# Designing a minibinder against an Aspergillaceae RNase III domain-containing protein

The target is an RNase III domain-containing protein from Aspergillaceae, possibly just one domain of it: MIPRYGTYHSLDWRFITFNQYRMEPELECLIGYHFQDRGLMDEALEEVGPGTAGNERLALLGDTILSLMLLRRWYCEGNTTEQGTNLLQAYACNKYLTSRAKALGLQKFIHQRLDLERGVPDHALATMVEAILGAVWLDSEENLRKVNNVMSKISLYPANLNDCT

The starting design is a 70-residue minibinder: PPETEEEKLRRDHREWGEEALPKWYEILAEAKAMLKEFAESGEFSPEELAEMRKQYREFEAMVERVAREQ

Predicted structure:
Amino acid sequence: MIPRYGTYHSLDWRFITFNQYRMEPELECLIGYHFQDRGLMDEALEEVGPGTAGNERLALLGDTILSLMLLRRWYCEGNTTEQGTNLLQAYACNKYLTSRAKALGLQKFIHQRLDLERGVPDHALATMVEAILGAVWLDSEENLRKVNNVMSKISLYPANLNDCT
Amino acid sequence: PPETEEEKLRRDHREWGEEALPKWYEILAEAKAMLKEFAESGEFSPEELAEMRKQYREFEAMVERVAREQ
């Protein structure tokens, strides 16, 4: 009998499920963006660890993009600088980003490593949200409309902050 | 006249689906072919095959839902 394991995937075949095939489309459906560069999507989902920065470079970029998107709407509405500062403190903070990631179940998309002793810390979830935004911005060739769509889809804007841009 | 927020969201959702759906149909076809090969191999229990078929149907339903929203 010819082994089938090498034809499709690596070797723990009895526990391989079609979930691996649907994980990327499921993420794309949740965030409302289709990646052209799979490497960017993979990087955004990579948790930091020994010997790897993981997704932290994308997250640093995405942190800036998140603040920009919030402030674009704030500026367009003509709100005060105090309101802008308060907006960033409330919606560009790790606490809010973590709550949104948990509500969406984004923890299931973090690329697992052989080190199963670690849980997924809340900080890692916030970092992944930022990394996804950075990845979308890069993959879309700096298209802020695509970033705006992702932010709306995963509810990163406050309900009363309208898109008037 | 400028687009409303709802019109922008509807356009963005349509464009997203037009970019994603062709790739997702390719993945569905690959998954269906793999499921057929697994079923024919005799290497999996009926319970394992049923779980794989259930996962395939859930994925297919997601793709069809997105397609209907276009």

The binder's two helices lie across a helical target surface bearing F18, Y21, R22, P25 and C29. Binder helix 1 continues past the target's G32–H34 loop to a positive patch at R145 and K146. All structures and outcomes here are computed, and none has been tested by experiment. Mutations always refer to the binder, and each variant is built on and compared with the best design so far, the current lead.

## Helix 1 and the target's ring side chains

What does A20Y do in helix 1? The variant is predicted to bind far worse and is dropped. Binder A20 rests against target H34, whereas with tyrosine no reliable complex emerges. The large ring probably lacks room where a methyl group fits.

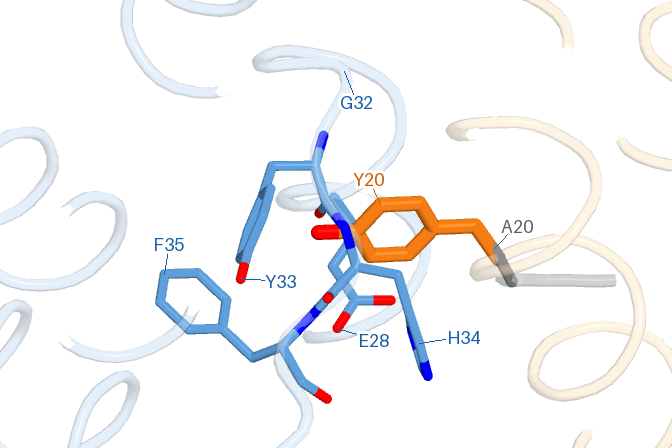
A20Y laid onto the earlier design's pose near target E28 and G32–F35, with the old side chain gray, the new one orange and target residues blue. Here and below, any dashes link polar atoms that lie close in one sampled model; the discussion ignores those that don't recur across predictions.

How do E5Y, M34V and S41Q fare together? Predicted binding is much weaker, so the starting design stays. Binder E5 sits by the like-charged target D163, M34 lies against target F18 and Y21, and S41 has no lasting contact. The variant cannot be placed with confidence. Shortening M34 may cost hydrophobic contact, but no mutation is tested separately.

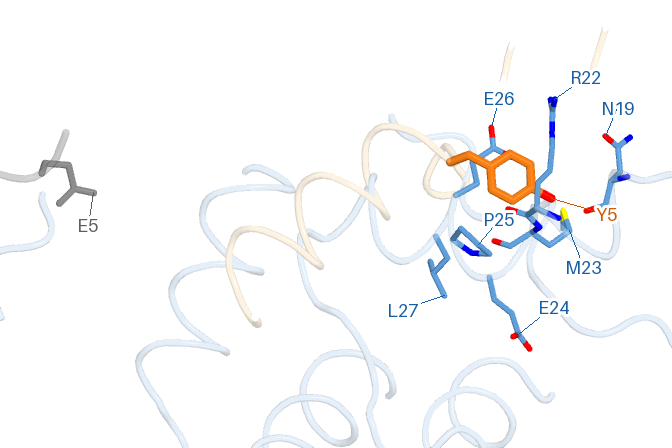
E5Y laid onto the earlier design's pose, with target N19 and R22–L27.

What about A31M, further along helix 1? It is expected to enhance affinity greatly, and becomes the current lead. Alanine only grazes target F18, while methionine reaches both F18 and Y21. Its long, flexible, nonpolar side chain likely fills a gap beside these rings. Elsewhere, binder E19 gains a hydrogen bond to target Q36, and binder Q55 meets target N19.

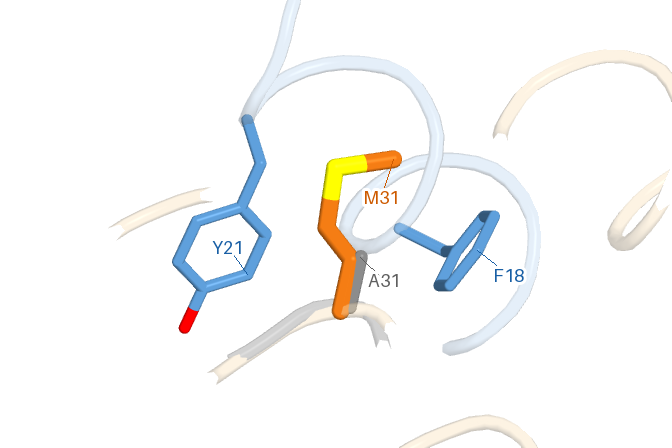
A31M with target F18 and Y21.

How does W16M compare? This variant is predicted to bind far better and takes over, retaining M31. Tryptophan touches target C29, G32, Y33 and H34 and hydrogen-bonds to the G32 backbone; methionine touches just G32 and Y33. The new contacts of binder E19 and Q55 vanish, but salt bridges form from binder K8 to target D163 and binder E15 to target R145. A slimmer side chain may let helix 1 settle more comfortably.

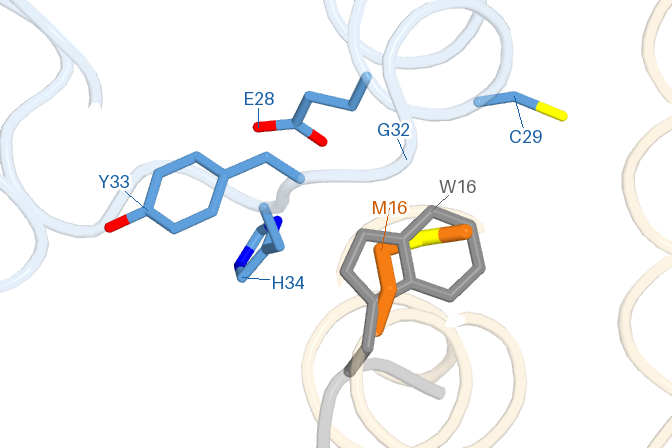
W16M with target E28, C29 and G32–H34.

What happens with A20N? It is expected to hurt badly and is set aside. Asparagine keeps alanine's contact with target H34 and adds a hydrogen bond to it. However, binder M16 loses target Y33, binder E19 loses H34, and the bridge from binder E15 to target R145 breaks. As with tyrosine, extra bulk here seems to disturb the fit.

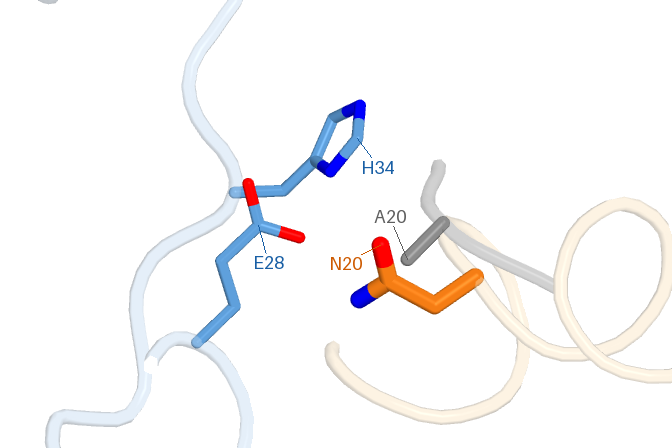
A20N with target E28 and H34.

Does E30D matter? Predicted binding is essentially unchanged, and the current lead stays. Glutamate leans on target Y21, while the shorter aspartate has no regular partner, suggesting that this contact contributes little.

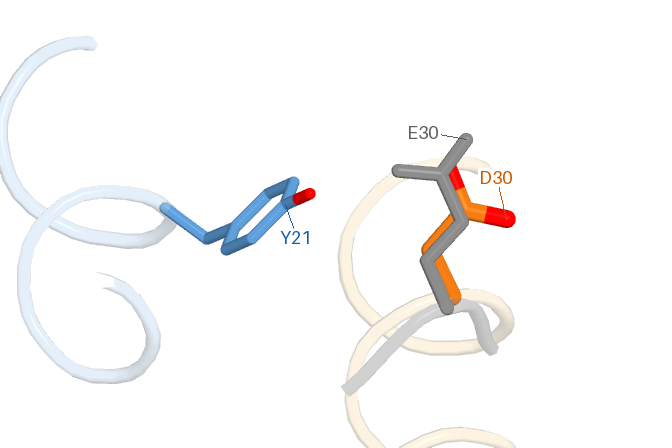
E30D with target Y21.

## Helix 2, the connecting loop and the charged patch

What comes of combining E19I, I27M and Q55T? The variant is less likely to bind, by the model, and is not kept. In helix 1, I19 still touches target H34, and M27 still touches target Y21 and P25. In helix 2, T55 loses a backbone hydrogen bond with target R22 but keeps touching it, adds F18 and hydrogen-bonds to N19. Binder D12 loses its bridge to target R145, though the contacts point to no clear culprit.

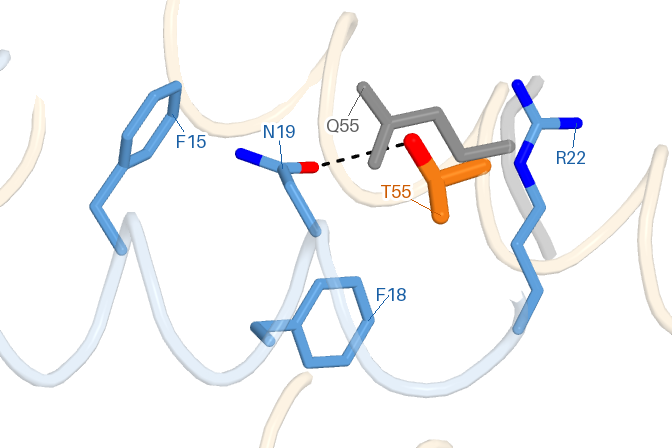
Q55T with target F15, F18, N19 and R22.

What is the effect of F44W in the binder's loop? Expected affinity stays about level, so it is not adopted. Phenylalanine lies against target R14 and tryptophan against target F15, apparently an even trade.

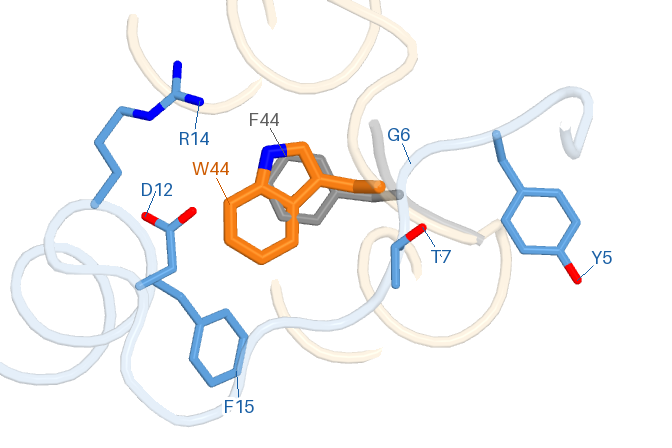
F44W with target Y5–T7, D12, R14 and F15.

How does the set K8L, D12S and Y56W perform? It is predicted to bind much worse and is discarded. Binder K8 had bridged to target D163, while binder D12 had bridged to target R145 and hydrogen-bonded to N149. Now the binder shifts: L8 meets target E26, and S12 brushes target P25 and C29. Position 56 only skims target F18 either way. Removing both charges plausibly unmoors the start of helix 1, though their separate effects are unknown.

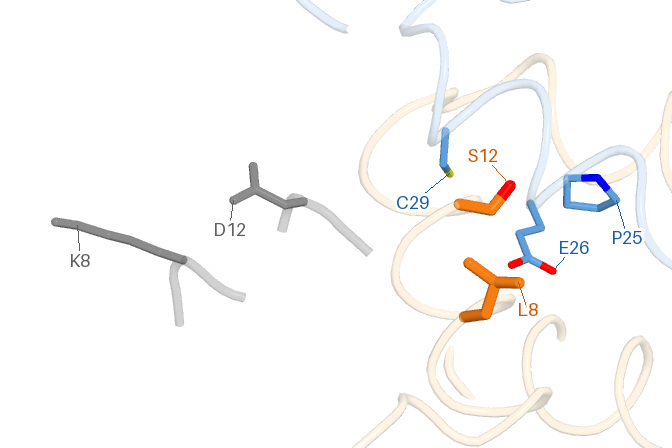
D12S and K8L, with the old binder laid onto the new pose, near target P25, E26 and C29.

And E15N alone? The model finds it about as likely to bind, leaving the current lead in place. Binder E15 bridges to target R145 and K146, whereas neutral asparagine engages neither. Binder D12 also loses its bridge to R145, but binder R11 no longer sits near that like charge. Perhaps the changes offset each other, or these bridges are individually worth little.

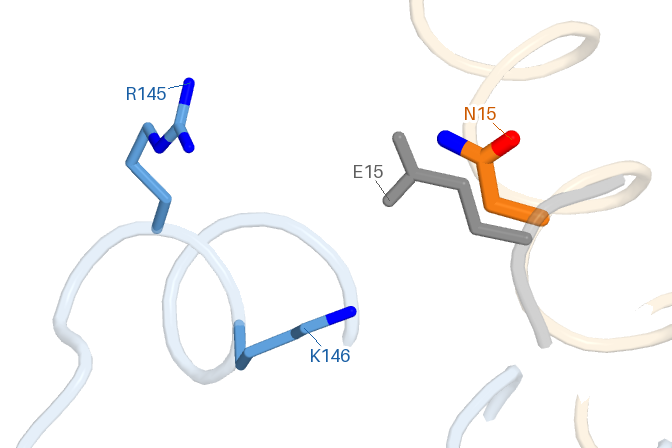
E15N with target R145 and K146.

What does the loop mutation E43L bring? It is expected neither to help nor to hurt, and is left out. Glutamate has no persistent partner, and leucine only brushes target L11 and R14, probably burying too little surface to count.

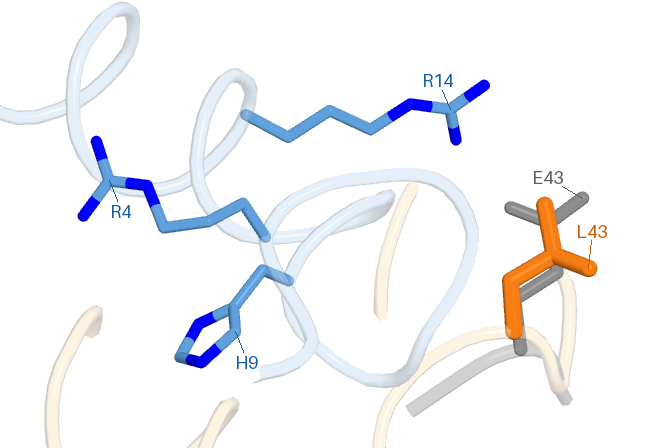
E43L with target R4, H9 and R14.

How about E51M in helix 2? Predicted binding is much the same, so the current lead stands. Both side chains rest on target F15, suggesting that glutamate's carbon chain already serves there. New contacts from binder F44 to target L11 and binder Q55 to target N19 bring no evident benefit.

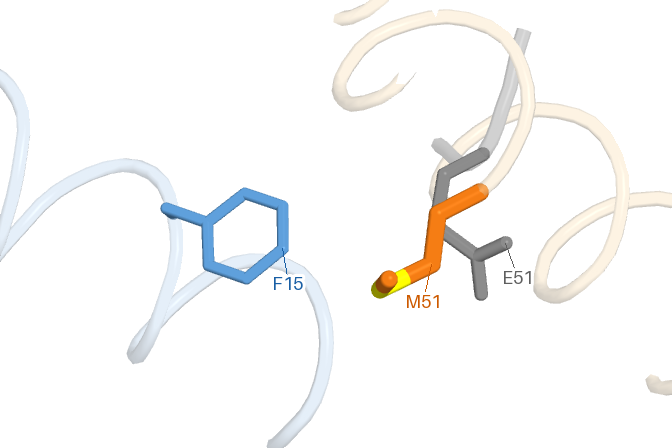
E51M with target F15.

## Around target Y21, R22 and the flanks of the site

What follows from I27L? Expected affinity hardly moves, and the mutation is not retained. Leucine covers target Y21 and P25 just as isoleucine does, as befits a similar hydrophobic side chain. Binder E58 loses its salt bridge to target R22 without apparent cost.

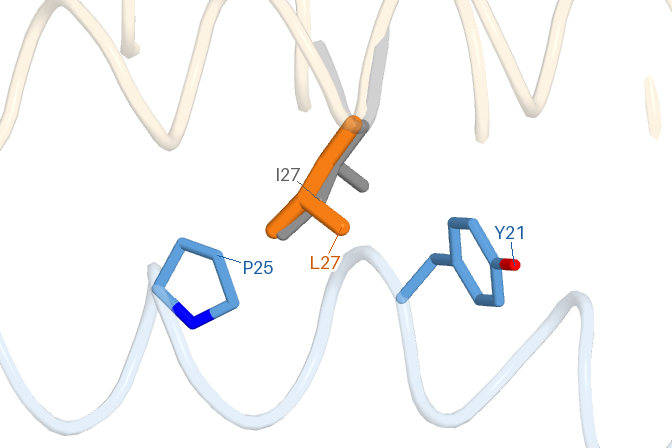
I27L with target Y21 and P25.

What do D12E, I27N and F44W do as a group? The variant is predicted to bind better and becomes the current lead, alongside M16 and M31. The longer binder E12 loses aspartate's hydrogen bond to target N149 but bridges to K146 as well as R145. Binder N27 gives up target P25 and hydrogen-bonds to the backbone of target Y21. Binder W44 moves from target R14 onto target H9, D12 and F15. F44W alone made no difference, so the gain presumably needs at least one of the other mutations.

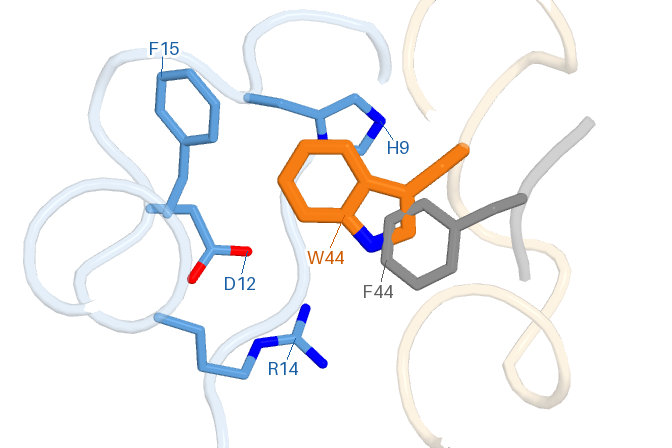
F44W with target H9, D12, R14 and F15.

How does Q55R fare? It is predicted to bind about equally well and is passed over. Glutamine touches and hydrogen-bonds to target R22. Arginine keeps the contact, with a backbone hydrogen bond, and adds a hydrogen bond to target N19. Binder E58 regains its bridge to R22, but placing two positive charges together may cancel any benefit.

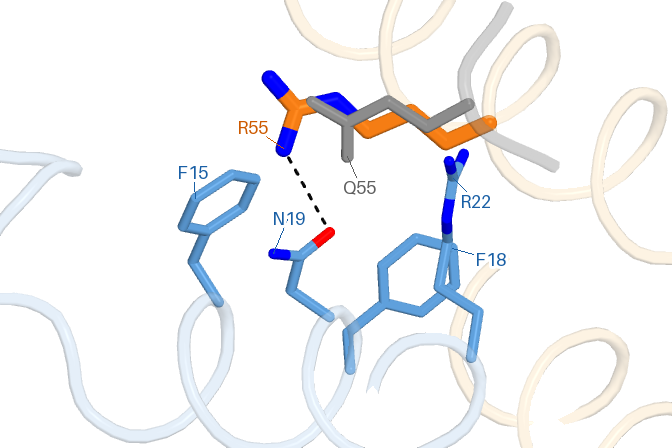
Q55R with target F15, F18, N19 and R22.

What results from R11P, A20V and E48V? The combination is expected to reduce affinity and is dropped. P11 removes a like charge near target R145, V20 still meets target H34, and V48 rests on target H9, which glutamate only grazed. Binder K8, K23 and W24 lose their respective interactions with target D163, H34 and E28. Proline may distort helix 1 and valine may crowd position 20, but these effects cannot be separated.

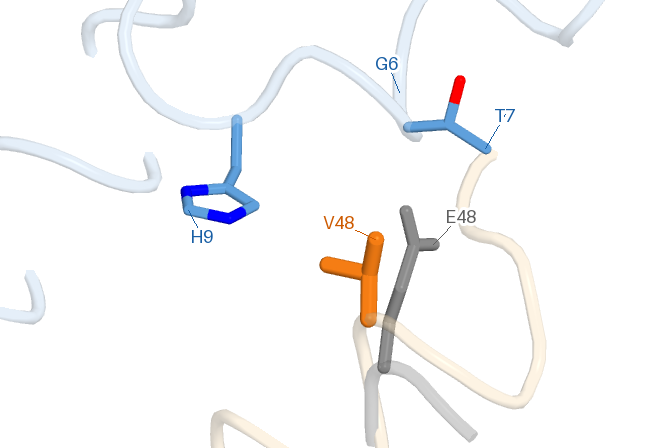
E48V with target G6, T7 and H9.

What about Q55D? Predicted binding holds steady, and the current lead is unchanged. Aspartate replaces glutamine's hydrogen bond to target R22 with a salt bridge. Since arginine does equally well, charge at binder position 55 seems unimportant.

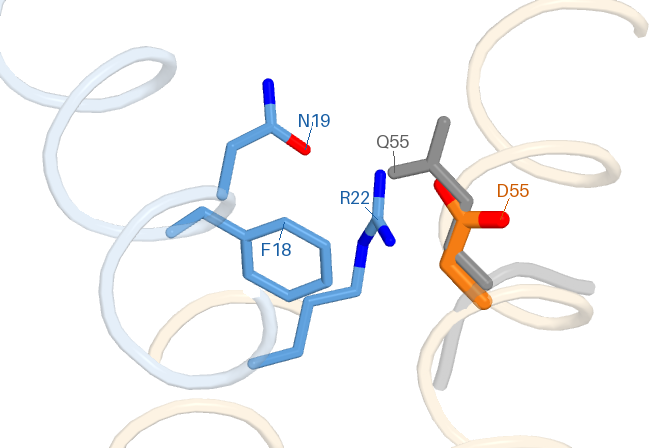
Q55D with target F18, N19 and R22.

How do E15L, N27E and E37K work out? Predicted binding is weaker, so none is carried forward. L15 loses the bridge to target K146. E27 still touches target Y21 but exchanges the hydrogen bond to its backbone for a bridge to target R38. Position 37 has no stable partner before or after. Binder E12 also loses its bridge to target R145, and binder M31 loses target R22. The earlier tolerance of E15N hints that losing that charge is not the whole explanation.

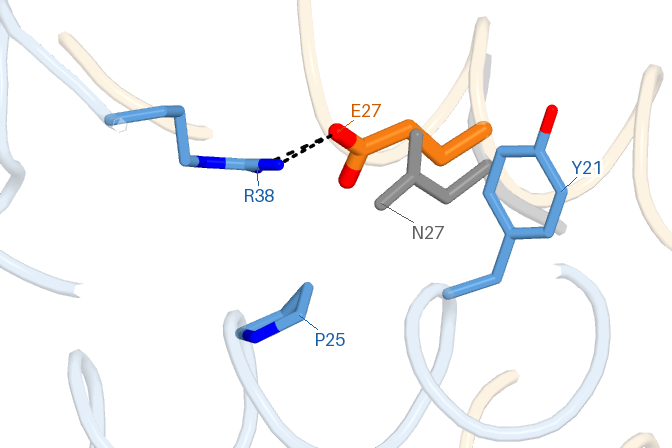
N27E with target Y21, P25 and R38.

What is the result of L9F, E12I and M34G? The variant is far less likely to bind, by the model, and is not kept. Binder L9 had skimmed target N149 and S152, E12 had bridged to target R145 and K146, and M34 had covered target R14, T17, F18 and Y21. No dependable arrangement is found for the variant. Losing the charge or the methionine could each be responsible, and glycine also tends to destabilize helices.

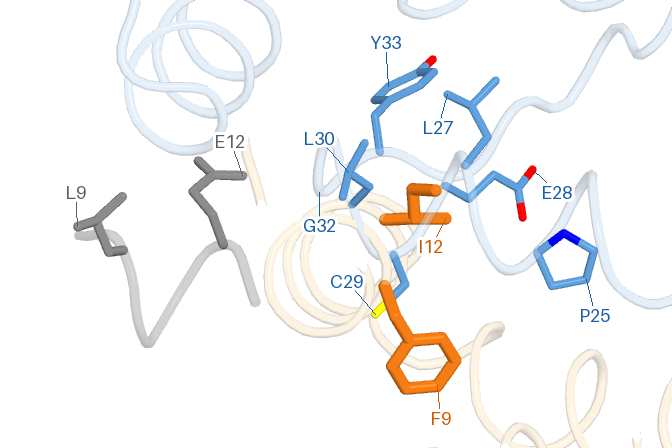
E12I and L9F laid onto the earlier design's pose, with target P25, L27–L30, G32 and Y33.

## What this target wants

The best design carries D12E, W16M, I27N, A31M and F44W. It has a confidently modelled interface and is predicted to bind far better than the start: PPETEEEKLRREHREMGEEALPKWYENLAEMKAMLKEFAESGEWSPEELAEMRKQYREFEAMVERVAREQ

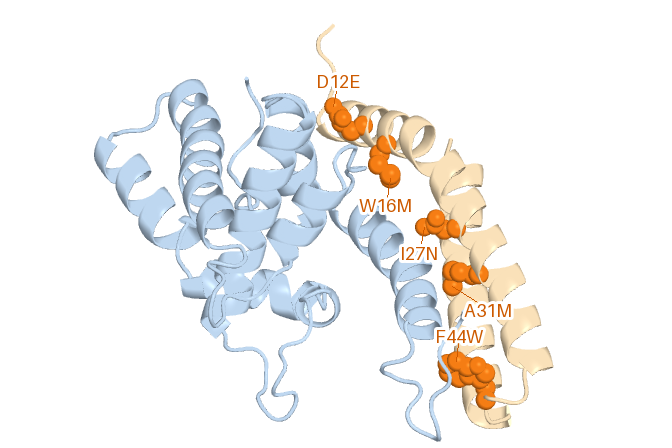
The final complex, with the target pale blue, the binder pale orange and side chains that differ from the start as orange spheres.

The predictions favor flexible hydrophobic side chains in helix 1. The clearest evidence is for methionine at binder position 31, against target F18 and Y21, and at 16, against target G32 and Y33. Binder M34, L35, F38 and M52 also surround target F18, while binder W24, F59 and M62 cover target P25. Position 20 does best as alanine, beside target H34.

With less certainty, because these changes came in groups, the predictions favor an acid at binder position 12 facing target R145 and K146, lysine at 8 facing target D163, and N27 hydrogen-bonding to the target backbone. The loop accepts either aromatic residue tried at 44. Binder positions 15, 30, 43, 51 and 55 tolerate the single mutations tried.

The model argues against enlarging position 20 and, more tentatively, against shrinking 34, removing the charges at 8 and 12, or putting proline or glycine in helix 1. An added hydrogen bond or salt bridge does not by itself mean stronger predicted binding.